Mutations in a nanobody modelled against the laminin G-like domain of axotactin

The starting design is a 117-residue nanobody that sits against strands and loops of a laminin G-like domain from Drosophila melanogaster axotactin. All structures and outcomes here come from computer prediction, not from laboratory measurement.

Target: GADFSGESTLQRKFELPGTGRVDYVRLQLAFSSFDLRRANRIMLLMQTEAERSYYLLLAITSDGYLQLEEDRDNGQTVGARIDRNFLNSARHSVYYVRNGTQSQLFIDREQVPLSEFAARVLTTGGDAGSNRVQIGGINSTDSRFAVFKSYSGCLSNIYIQVNGHVMKPLEEYMLFTKSGADNITVINPQGVRSAQC

Starting design: QVQLQESGGGLVQAGGSLRLSCAASGSTISNLAIGWYRQAPGKQRELVAVITRFGTYDADSVKGRFTISRDNAKNTVYLQMDSLRPEDTAVYYCNAQHLSNGTEDYWGQGTQVTVSS

Co-folded model of the target and the binder:
């Protein structure tokens, strides 16, 4: 794993061949943090090209609660706010899987119920950018997500699958930093340091 | 289509307060990122504050003095501006975006805030 200082972002670009829609997603990671300054902090944000209107978000709220939300390209928004304090220096695990319209979330290996949020009007546009996942922060002037600060704490075992494409962005960066540069960008790389969590 | 109407601007002495309102129609504000921007003469438009269902953000230049809030029943977002300074003089714009669509912005027409010394 790696320690994130609260100032860094790892961005991993990917391709969505075919329809360009996200029909299957699997997210796994572990985290630990002890941050008493209490801010909304982003662990992961995944977005697609503008015309596909999608995001997957994982964050810790200012109250220390875990929040996951997937805004799907069919107009459905699904997520959970887990009302436990995760800023306790213990290691916590997240496992989220979605196949089509059905999804499951596990926190510390216990299944957590998901809720459907209010429906949104589908649009023909989305975020202007590439398909990418951002870890530990957001490399954007996008005001929609300005409410989030960068994550401070340890992240490990990051595994992301979108359709048939598997990404391990942290391992790719930590083991292949010189060879992985084409699809990986790190803002403030000094703030991402190898650690055991 | 989201439509935004700002109100509450005006002339105020330094150290005073104003409350700006942004009334939204065409969509509920719970699905939106709603922000206040300001533009002083000869300057670029700058972000002041944002509210979403995830929380709020305040720019460093206004932190501790401005507070963004919302009333979902009235579909309205507020910017409470306290301890106003002459450098806060600007046209203030309300902006809305759907959280899933960063390429479609909706803007109000702006409201003038003038802070005299």
């Amino acid at each position: 794993g790696a320690d994130f200082s609260g100032e860094s972002t790892l961005q991993r670009k990917f391709e969505l061949p075919g329809t360009g829609r996200v029909d299957y997603v699997r997210l796994q990671l572990a985290f630990s943090s002890f941050d008493l300054r209490r801010a909304n902090r982003i662990m992961l944000l995944m977005q697609t090209e503008a015309e596909r209107s999608y995001y997957l978000l994982l964050a810790i709220t200012s109250d220390g609660y875990l929040q996951l939300e997937e805004d799907r390209d069919n107009g459905q928004t699904v997520g959970a706010r887990i009302d436990r304090n995760f800023l306790n220096s213990a290691r916590h695990s997240v496992y989220y899987v979605r196949n089509g319209t059905q999804s499951q979330l596990f926190i510390d290996r216990e299944q957590v119920p998901l809720s459907e949020f209010a429906a949104r009007v589908l649009t023909t546009g989305g975020d202007a950018g590439s398909n990418r996942v951002q870890i530990g922060g957001i490399n954007s002037t996008d005001s929609r997500f300005a409410v989030f600060k960068s994550y401070s704490g340890c992240l490990s075992n990051i595994y992301i699958q979108v359709n048939g494409h598997v990404m391990k962005p942290l391992e790719e960066y930590m083991l292949f930093t010189k060879s992985g540069a084409d699809n990986i960008t790190v803002i403030n790389p000094q703030g991402v340091r190898s650690a055991q969590c | 289509q989201v439509q935004l109407q700002e109100s509450g601007g005006g002339l105020v002495q330094a150290g005073g307060s104003l409350r700006l309102s942004c009334a939204a129609s065409g969509s509920t504000i719970s699905n939106l990122a709603i922000g206040w921007y300001r533009q002083a003469p000869g300057k670029q438009r700058e972000l002041v504050a944002v509210i979403t269902r995830f929380g709020t953000y305040d720019a460093d230049s206004v932190k501790g003095r401005f507070t963004i809030s919302r009333d979902n029943a009235k579909n309205t977002v507020y910017l409470q501006m306290d301890s106003l300074r002459p450098e806060d003089t600007a046209v203030y714009y309300c902006n809305a975006q759907h959280l899933s669509n960063g390429t479609e912005d909706y803007w109000g027409q702006g409201t003038q805030v003038t802070v005299s010394s």

Residues are numbered sequentially along each chain, not by an antibody scheme. The binder's CDR2 reaches the target's strands through R53 and F54, while its Y57 rests on the target's A146 and V147. The binder's CDR3, from Q97 to T103, runs between the target's R144 and the loop spanning R120 to A128. From CDR1, A33 also leans on the target's R144, and the framework residue Y37 hydrogen-bonds to the target's S143.

Round 1. H98P and T103G alter CDR3, where H98 lies against the target's T123, and T103 hydrogen-bonds to the backbone of the target's G126 and touches D127 and A128. Computed binding goes down sharply, and the variant has no reliable placement. Proline restricts the backbone while glycine loosens it and removes a hydroxyl, so the loop may change shape, but the two effects cannot be separated.

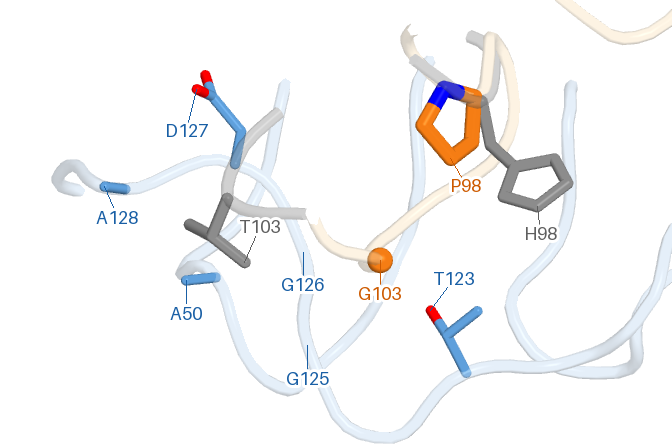
T103G and H98P overlaid on the earlier pose near the target's T123 and G126, with old side chains gray, new ones orange and target residues blue. Dashes in these pictures mark polar contacts in a single prediction; the description keeps to bonds found in a majority of the models.

Round 2. G55N replaces a CDR2 glycine that grazes the target's N40 and V147. L99Q replaces a CDR3 leucine that packs against the target's Y55 and makes a backbone hydrogen bond to R144. Computed binding falls a long way, leaving the position of the nanobody uncertain. A polar amide may suit the aromatic neighbor poorly, or CDR2 may need the flexibility of glycine.

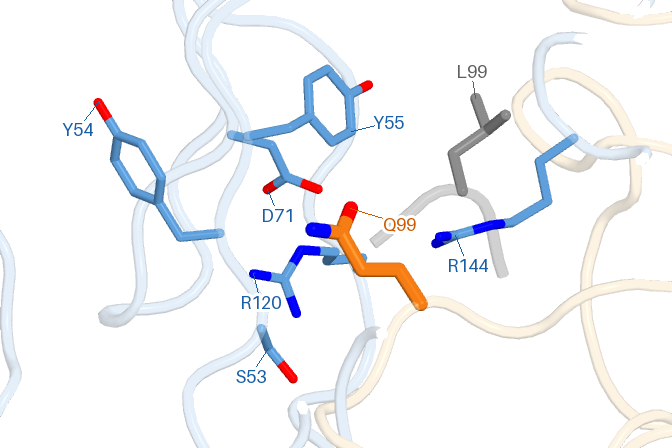
L99Q overlaid on the earlier pose near the target's Y55, R120 and R144.

Round 3. Q97K is paired with L99A. The binder's Q97 hydrogen-bonds to the target's S143 and lies along R144, next to L99 and its contact with the target's Y55. The result is a large drop in computed binding, with no trustworthy pose. Alanine plausibly leaves a gap where leucine sat, although this pair alone cannot clear the lysine of blame.

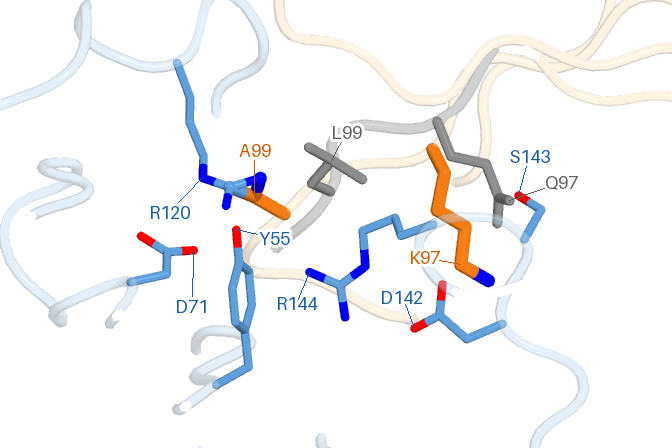
Q97K and L99A near the target's Y55, S143 and R144.

Round 4. The mutations are R53S in CDR2 and E104L in CDR3. The binder's R53 forms a salt bridge with the target's E69 and a hydrogen bond with Y55, whereas E104 only brushes the target's T124. Computed binding goes far down, and no dependable complex emerges. Serine is short and uncharged, so loss of the salt bridge is the likelier cause.

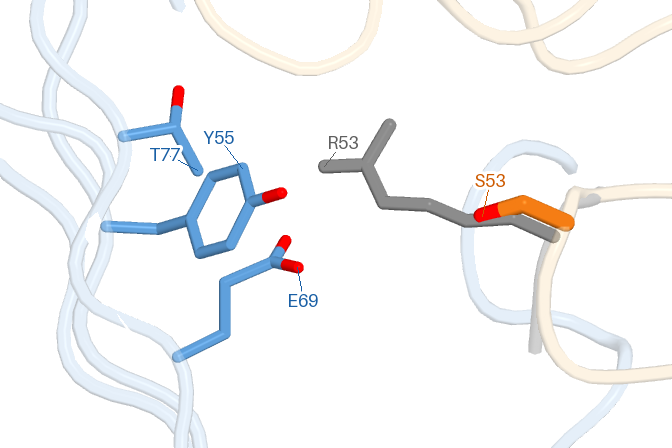
R53S overlaid on the earlier pose near the target's Y55, E69 and T77.

Round 5. L99Y and N101H place rings in CDR3. L99 adjoins the target's Y55, and N101 hydrogen-bonds to the target's T123 and the backbone of G125. A steep decline in computed binding follows, and the placement is doubtful. Tyrosine may be too broad for the leucine's space, and histidine may not reproduce the asparagine's bonding geometry.

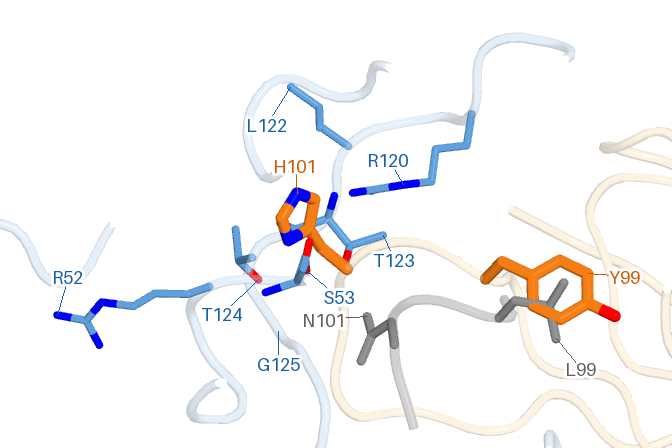
N101H and L99Y overlaid on the earlier pose near the target's R120, T123 and G125.

Round 6. T52S trims a CDR2 residue in slight contact with the target's R144 and V147, and L99F changes the leucine beside the target's Y55. Computed binding goes down, plainly but less steeply than in earlier rounds, and the pose is again unreliable. Phenylalanine keeps the position nonpolar, so hydrophobicity alone may not be enough there, though the serine could also contribute.

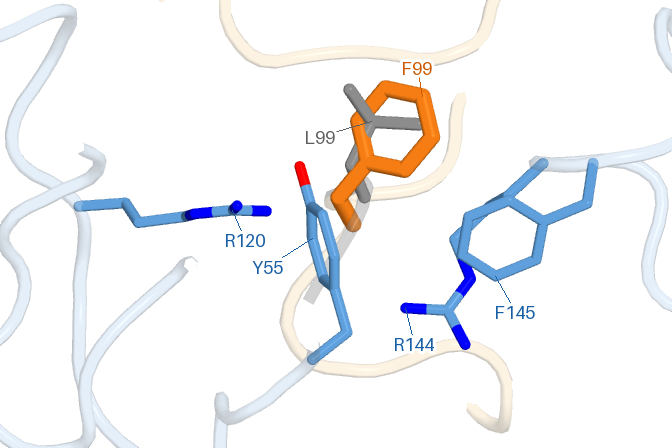
L99F near the target's Y55, R120, R144 and F145.

Round 7. F54I comes with Q97D. The binder's F54 packs against the target's L57, Q67, E69 and F148 and makes a backbone hydrogen bond to N40, while Q97 meets the target's S143 and R144. Computed binding drops heavily, with no settled pose. Branched isoleucine probably cannot cover the same surface as a flat ring. Aspartate might be expected to attract the target's R144, but any such benefit fails to rescue the pair.

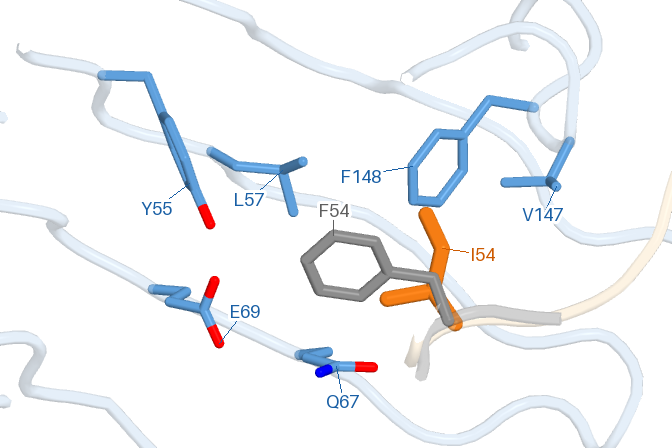
F54I overlaid on the earlier pose near the target's L57, Q67, E69 and F148.

Round 8. T52L enlarges the residue skirting the target's R144 and V147. S100I replaces a CDR3 serine that hydrogen-bonds to the target's D71 and R120 and touches its S53 and Y55. The pair sends computed binding far down and cannot be placed with confidence. Isoleucine brings nonpolar bulk between charged residues with no hydroxyl to offer them, and the leucine may add crowding.

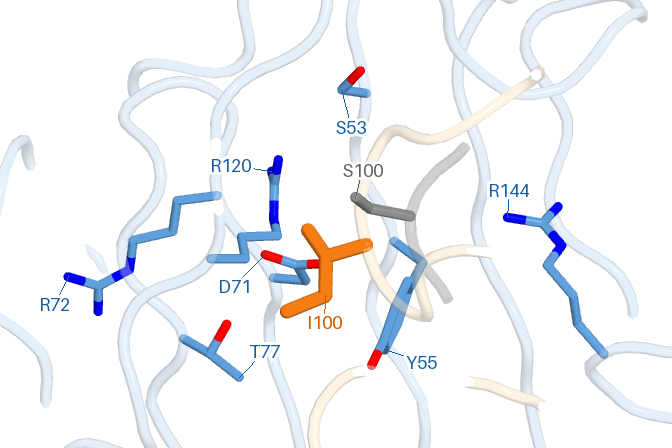
S100I overlaid on the earlier pose near the target's S53, Y55, D71 and R120.

Round 9. R53D and F54L change both the arginine paired with the target's E69 and the ring lying on the target's L57 and F148. Computed binding is much lower, and the model finds no convincing arrangement. Aspartate would face a like charge at E69, and leucine offers less surface than phenylalanine. The starting design remains the best design so far.

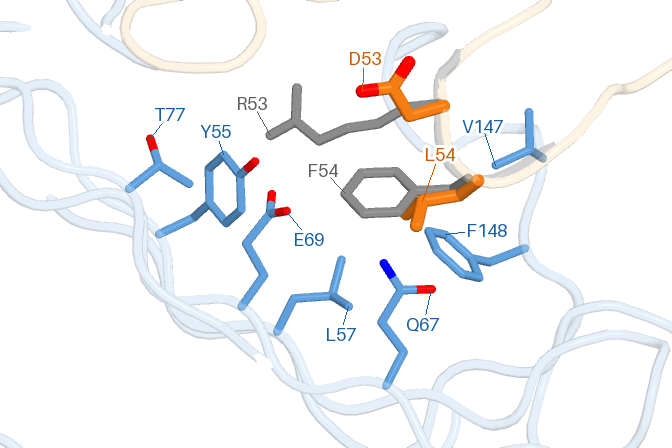
F54L and R53D overlaid on the earlier pose near the target's L57, E69 and F148.

Round 10. Q97K and E104L are combined, replacing the glutamine beside the target's S143 and R144 and the glutamate at the edge of the target's T124. Computed binding goes up by a wide margin. K97 keeps both contacts of the glutamine, and L104 now packs against the target's T123. The gain comes even though the binder's S100 loses contact with the target's Y55, N101 with G125, and T103 its hydrogen bond to G126. Leucine may give the loop a useful nonpolar contact, but neither mutation is tested alone. Their success together suggests that L99A and R53S drive the losses in rounds 3 and 4. Both mutations are carried forward in the new best design so far.

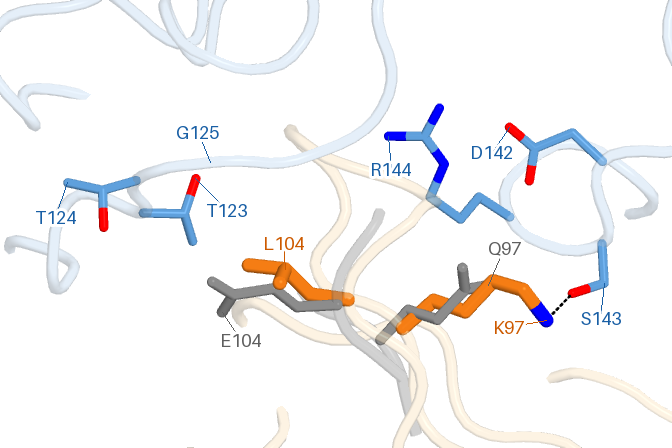
Q97K and E104L near the target's T123, T124, S143 and R144.

Round 11. A33V enlarges the CDR1 residue resting on the target's R144, and R53S replaces the arginine bonded to the target's Y55 and E69. Against the round 10 design, computed binding goes down markedly. V33 still touches R144 and the new serine hydrogen-bonds to E69, but the salt bridge and the bond to Y55 are gone, as is the bond from the binder's S100 to the target's R120. New packing of the binder's T52 on the target's V147, and of F54 on A59, does not compensate. A neutral hydrogen bond appears to be a poor substitute for the charge pair.

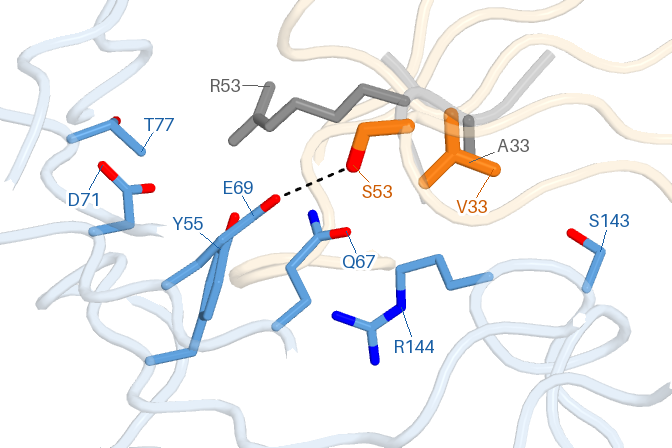
R53S and A33V near the target's Y55, E69 and R144.

Round 12. T52N accompanies R53S, changing the threonine near the target's R144 and V147 and the arginine that pairs with the target's E69. Computed binding again falls far. N52 hydrogen-bonds to the backbone of R144 and packs on V147, while the binder's S53 bonds to E69 and, through its backbone, to the target's Q67. The binder's L47, V50 and F54 also pick up contacts with the target's S143, V147 and A59, respectively. With R53S now losing beside three different partners, the salt bridge looks more valuable than these additions.

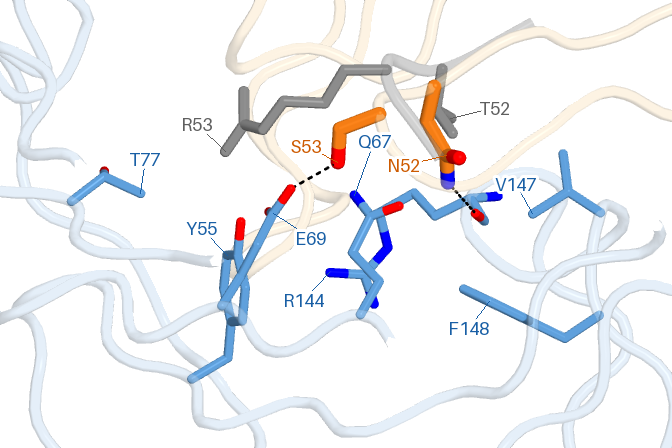
R53S and T52N near the target's Q67, E69, R144 and V147.

Round 13. F54Y and G55Y put adjacent tyrosines in CDR2. In the best design so far, F54 lies against the target's Y55, L57, Q67, E69 and F148, and the binder's G55 skims the target's N40 and V147. Computed binding goes down greatly, with no credible pose. The added hydroxyl may not fit the phenylalanine's site, and a ring in place of glycine could crowd or distort the loop.

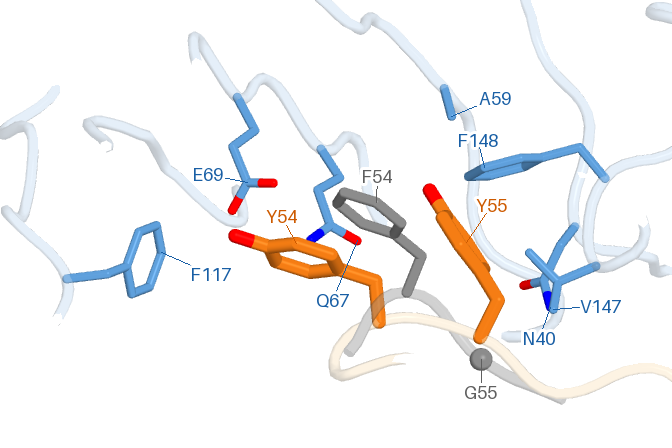
F54Y and G55Y overlaid on the earlier pose near the target's N40, Q67, V147 and F148.

Round 14. F54Y, at the ring against the target's L57 and F148, is now paired with K97T, at the lysine touching the target's S143 and R144. The loss in computed binding is large, and the placement is uncertain. A second setback with tyrosine suggests that its hydroxyl is unwelcome, but threonine may also be too short to replace lysine.

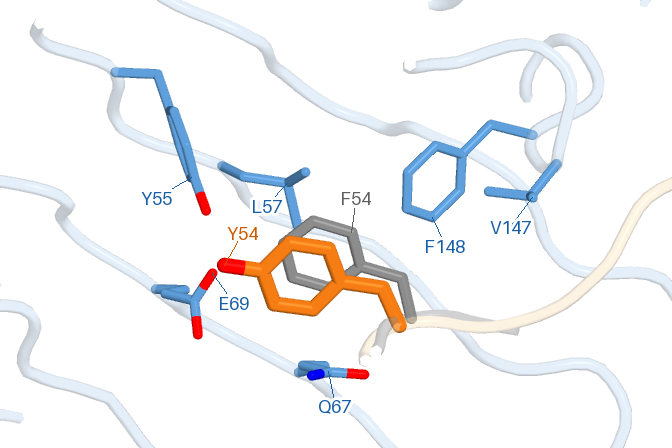
F54Y overlaid on the earlier pose near the target's L57, Q67, E69 and F148.

Round 15. H98P and L99M change neighboring CDR3 residues. Here H98 packs against the target's R120 and T123, and L99 touches the target's Y55 and bonds through its backbone to R144. Computed binding rises substantially. P98 only grazes the target's V121 and R144, while M99 keeps the backbone bond and packs along R144 instead of Y55. The binder's S100 loses its hydrogen bond to the target's R120. These contacts do not readily explain the gain. Flexible methionine may fit where rings do not, and proline may steady the loop, although its loss alongside T103G in round 1 suggests that context matters. Both mutations join the best design so far.

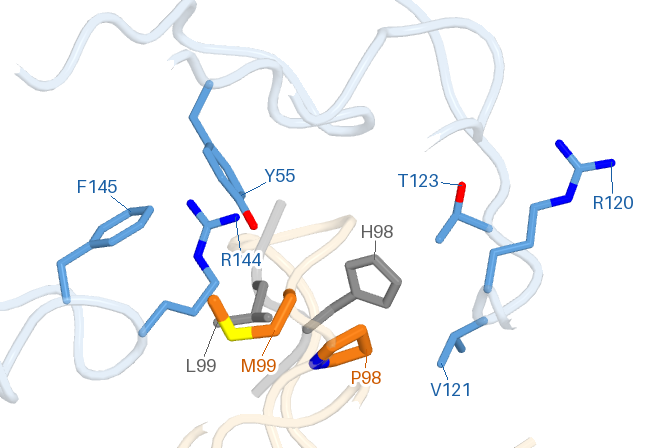
L99M and H98P near the target's Y55, R120, V121 and R144.

Round 16. N31E changes a CDR1 residue at the fringe of the target's A119 and R120, and G102L replaces a CDR3 glycine whose backbone hydrogen-bonds to the target's S53. Relative to the round 15 design, computed binding goes down steeply, and the pose becomes unreliable. Leucine may obstruct the close approach that glycine allows, though the glutamate's share is unknown.

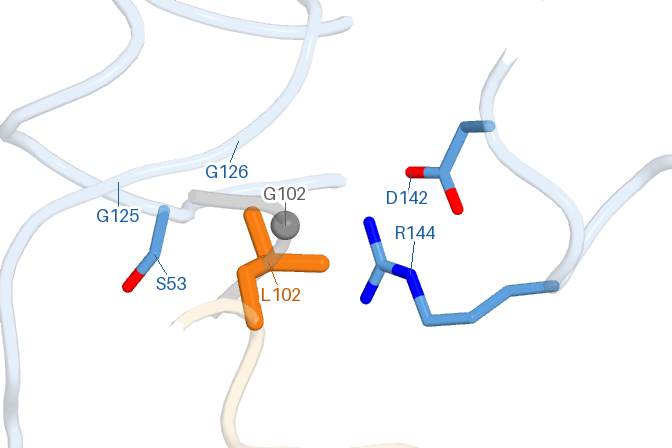
G102L near the target's S53, G125, G126 and R144.

The best design overall is that of round 15, carrying Q97K, H98P, L99M and E104L. Its computed binding is far above that of the start, and its interface is predicted with confidence.

Final design: QVQLQESGGGLVQAGGSLRLSCAASGSTISNLAIGWYRQAPGKQRELVAVITRFGTYDADSVKGRFTISRDNAKNTVYLQMDSLRPEDTAVYYCNAKPMSNGTLDYWGQGTQVTVSS

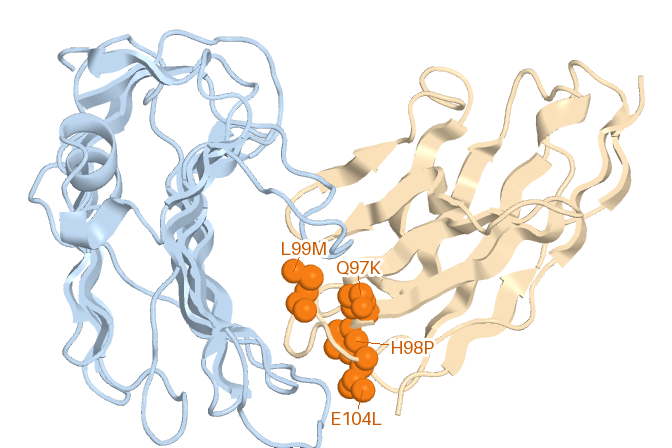
The whole final complex, with the target pale blue, the binder pale orange and side chains that differ from the start as orange spheres.

On the target's strands, the predictions favor a long, positively charged side chain at binder position 53, where arginine pairs with the target's E69 and hydrogen-bonds to Y55. Beside it they favor phenylalanine at 54, covering the target's L57, Q67, E69 and F148. The binder's Y57 stays on the target's A146 and V147, although no alternative is tested.

On the loops, the predictions favor surrounding the target's R144 with the binder's A33 and the long, unbranched K97 and M99, with proline at 98. The binder's N101 and nonpolar L104 lie against the target's T123, T103 meets the target's E51, and G102 bonds through its backbone to the target's S53.

The predictions argue against serine or aspartate at binder position 53, aliphatic residues or tyrosine at 54, and alanine, glutamine or aromatic rings at 99. They also discourage short side chains at 97 and added bulk at G55, S100 or G102. Because every mutation is made in a pair, these preferences are inferences, best supported at positions 53, 54 and 99, where several variants agree.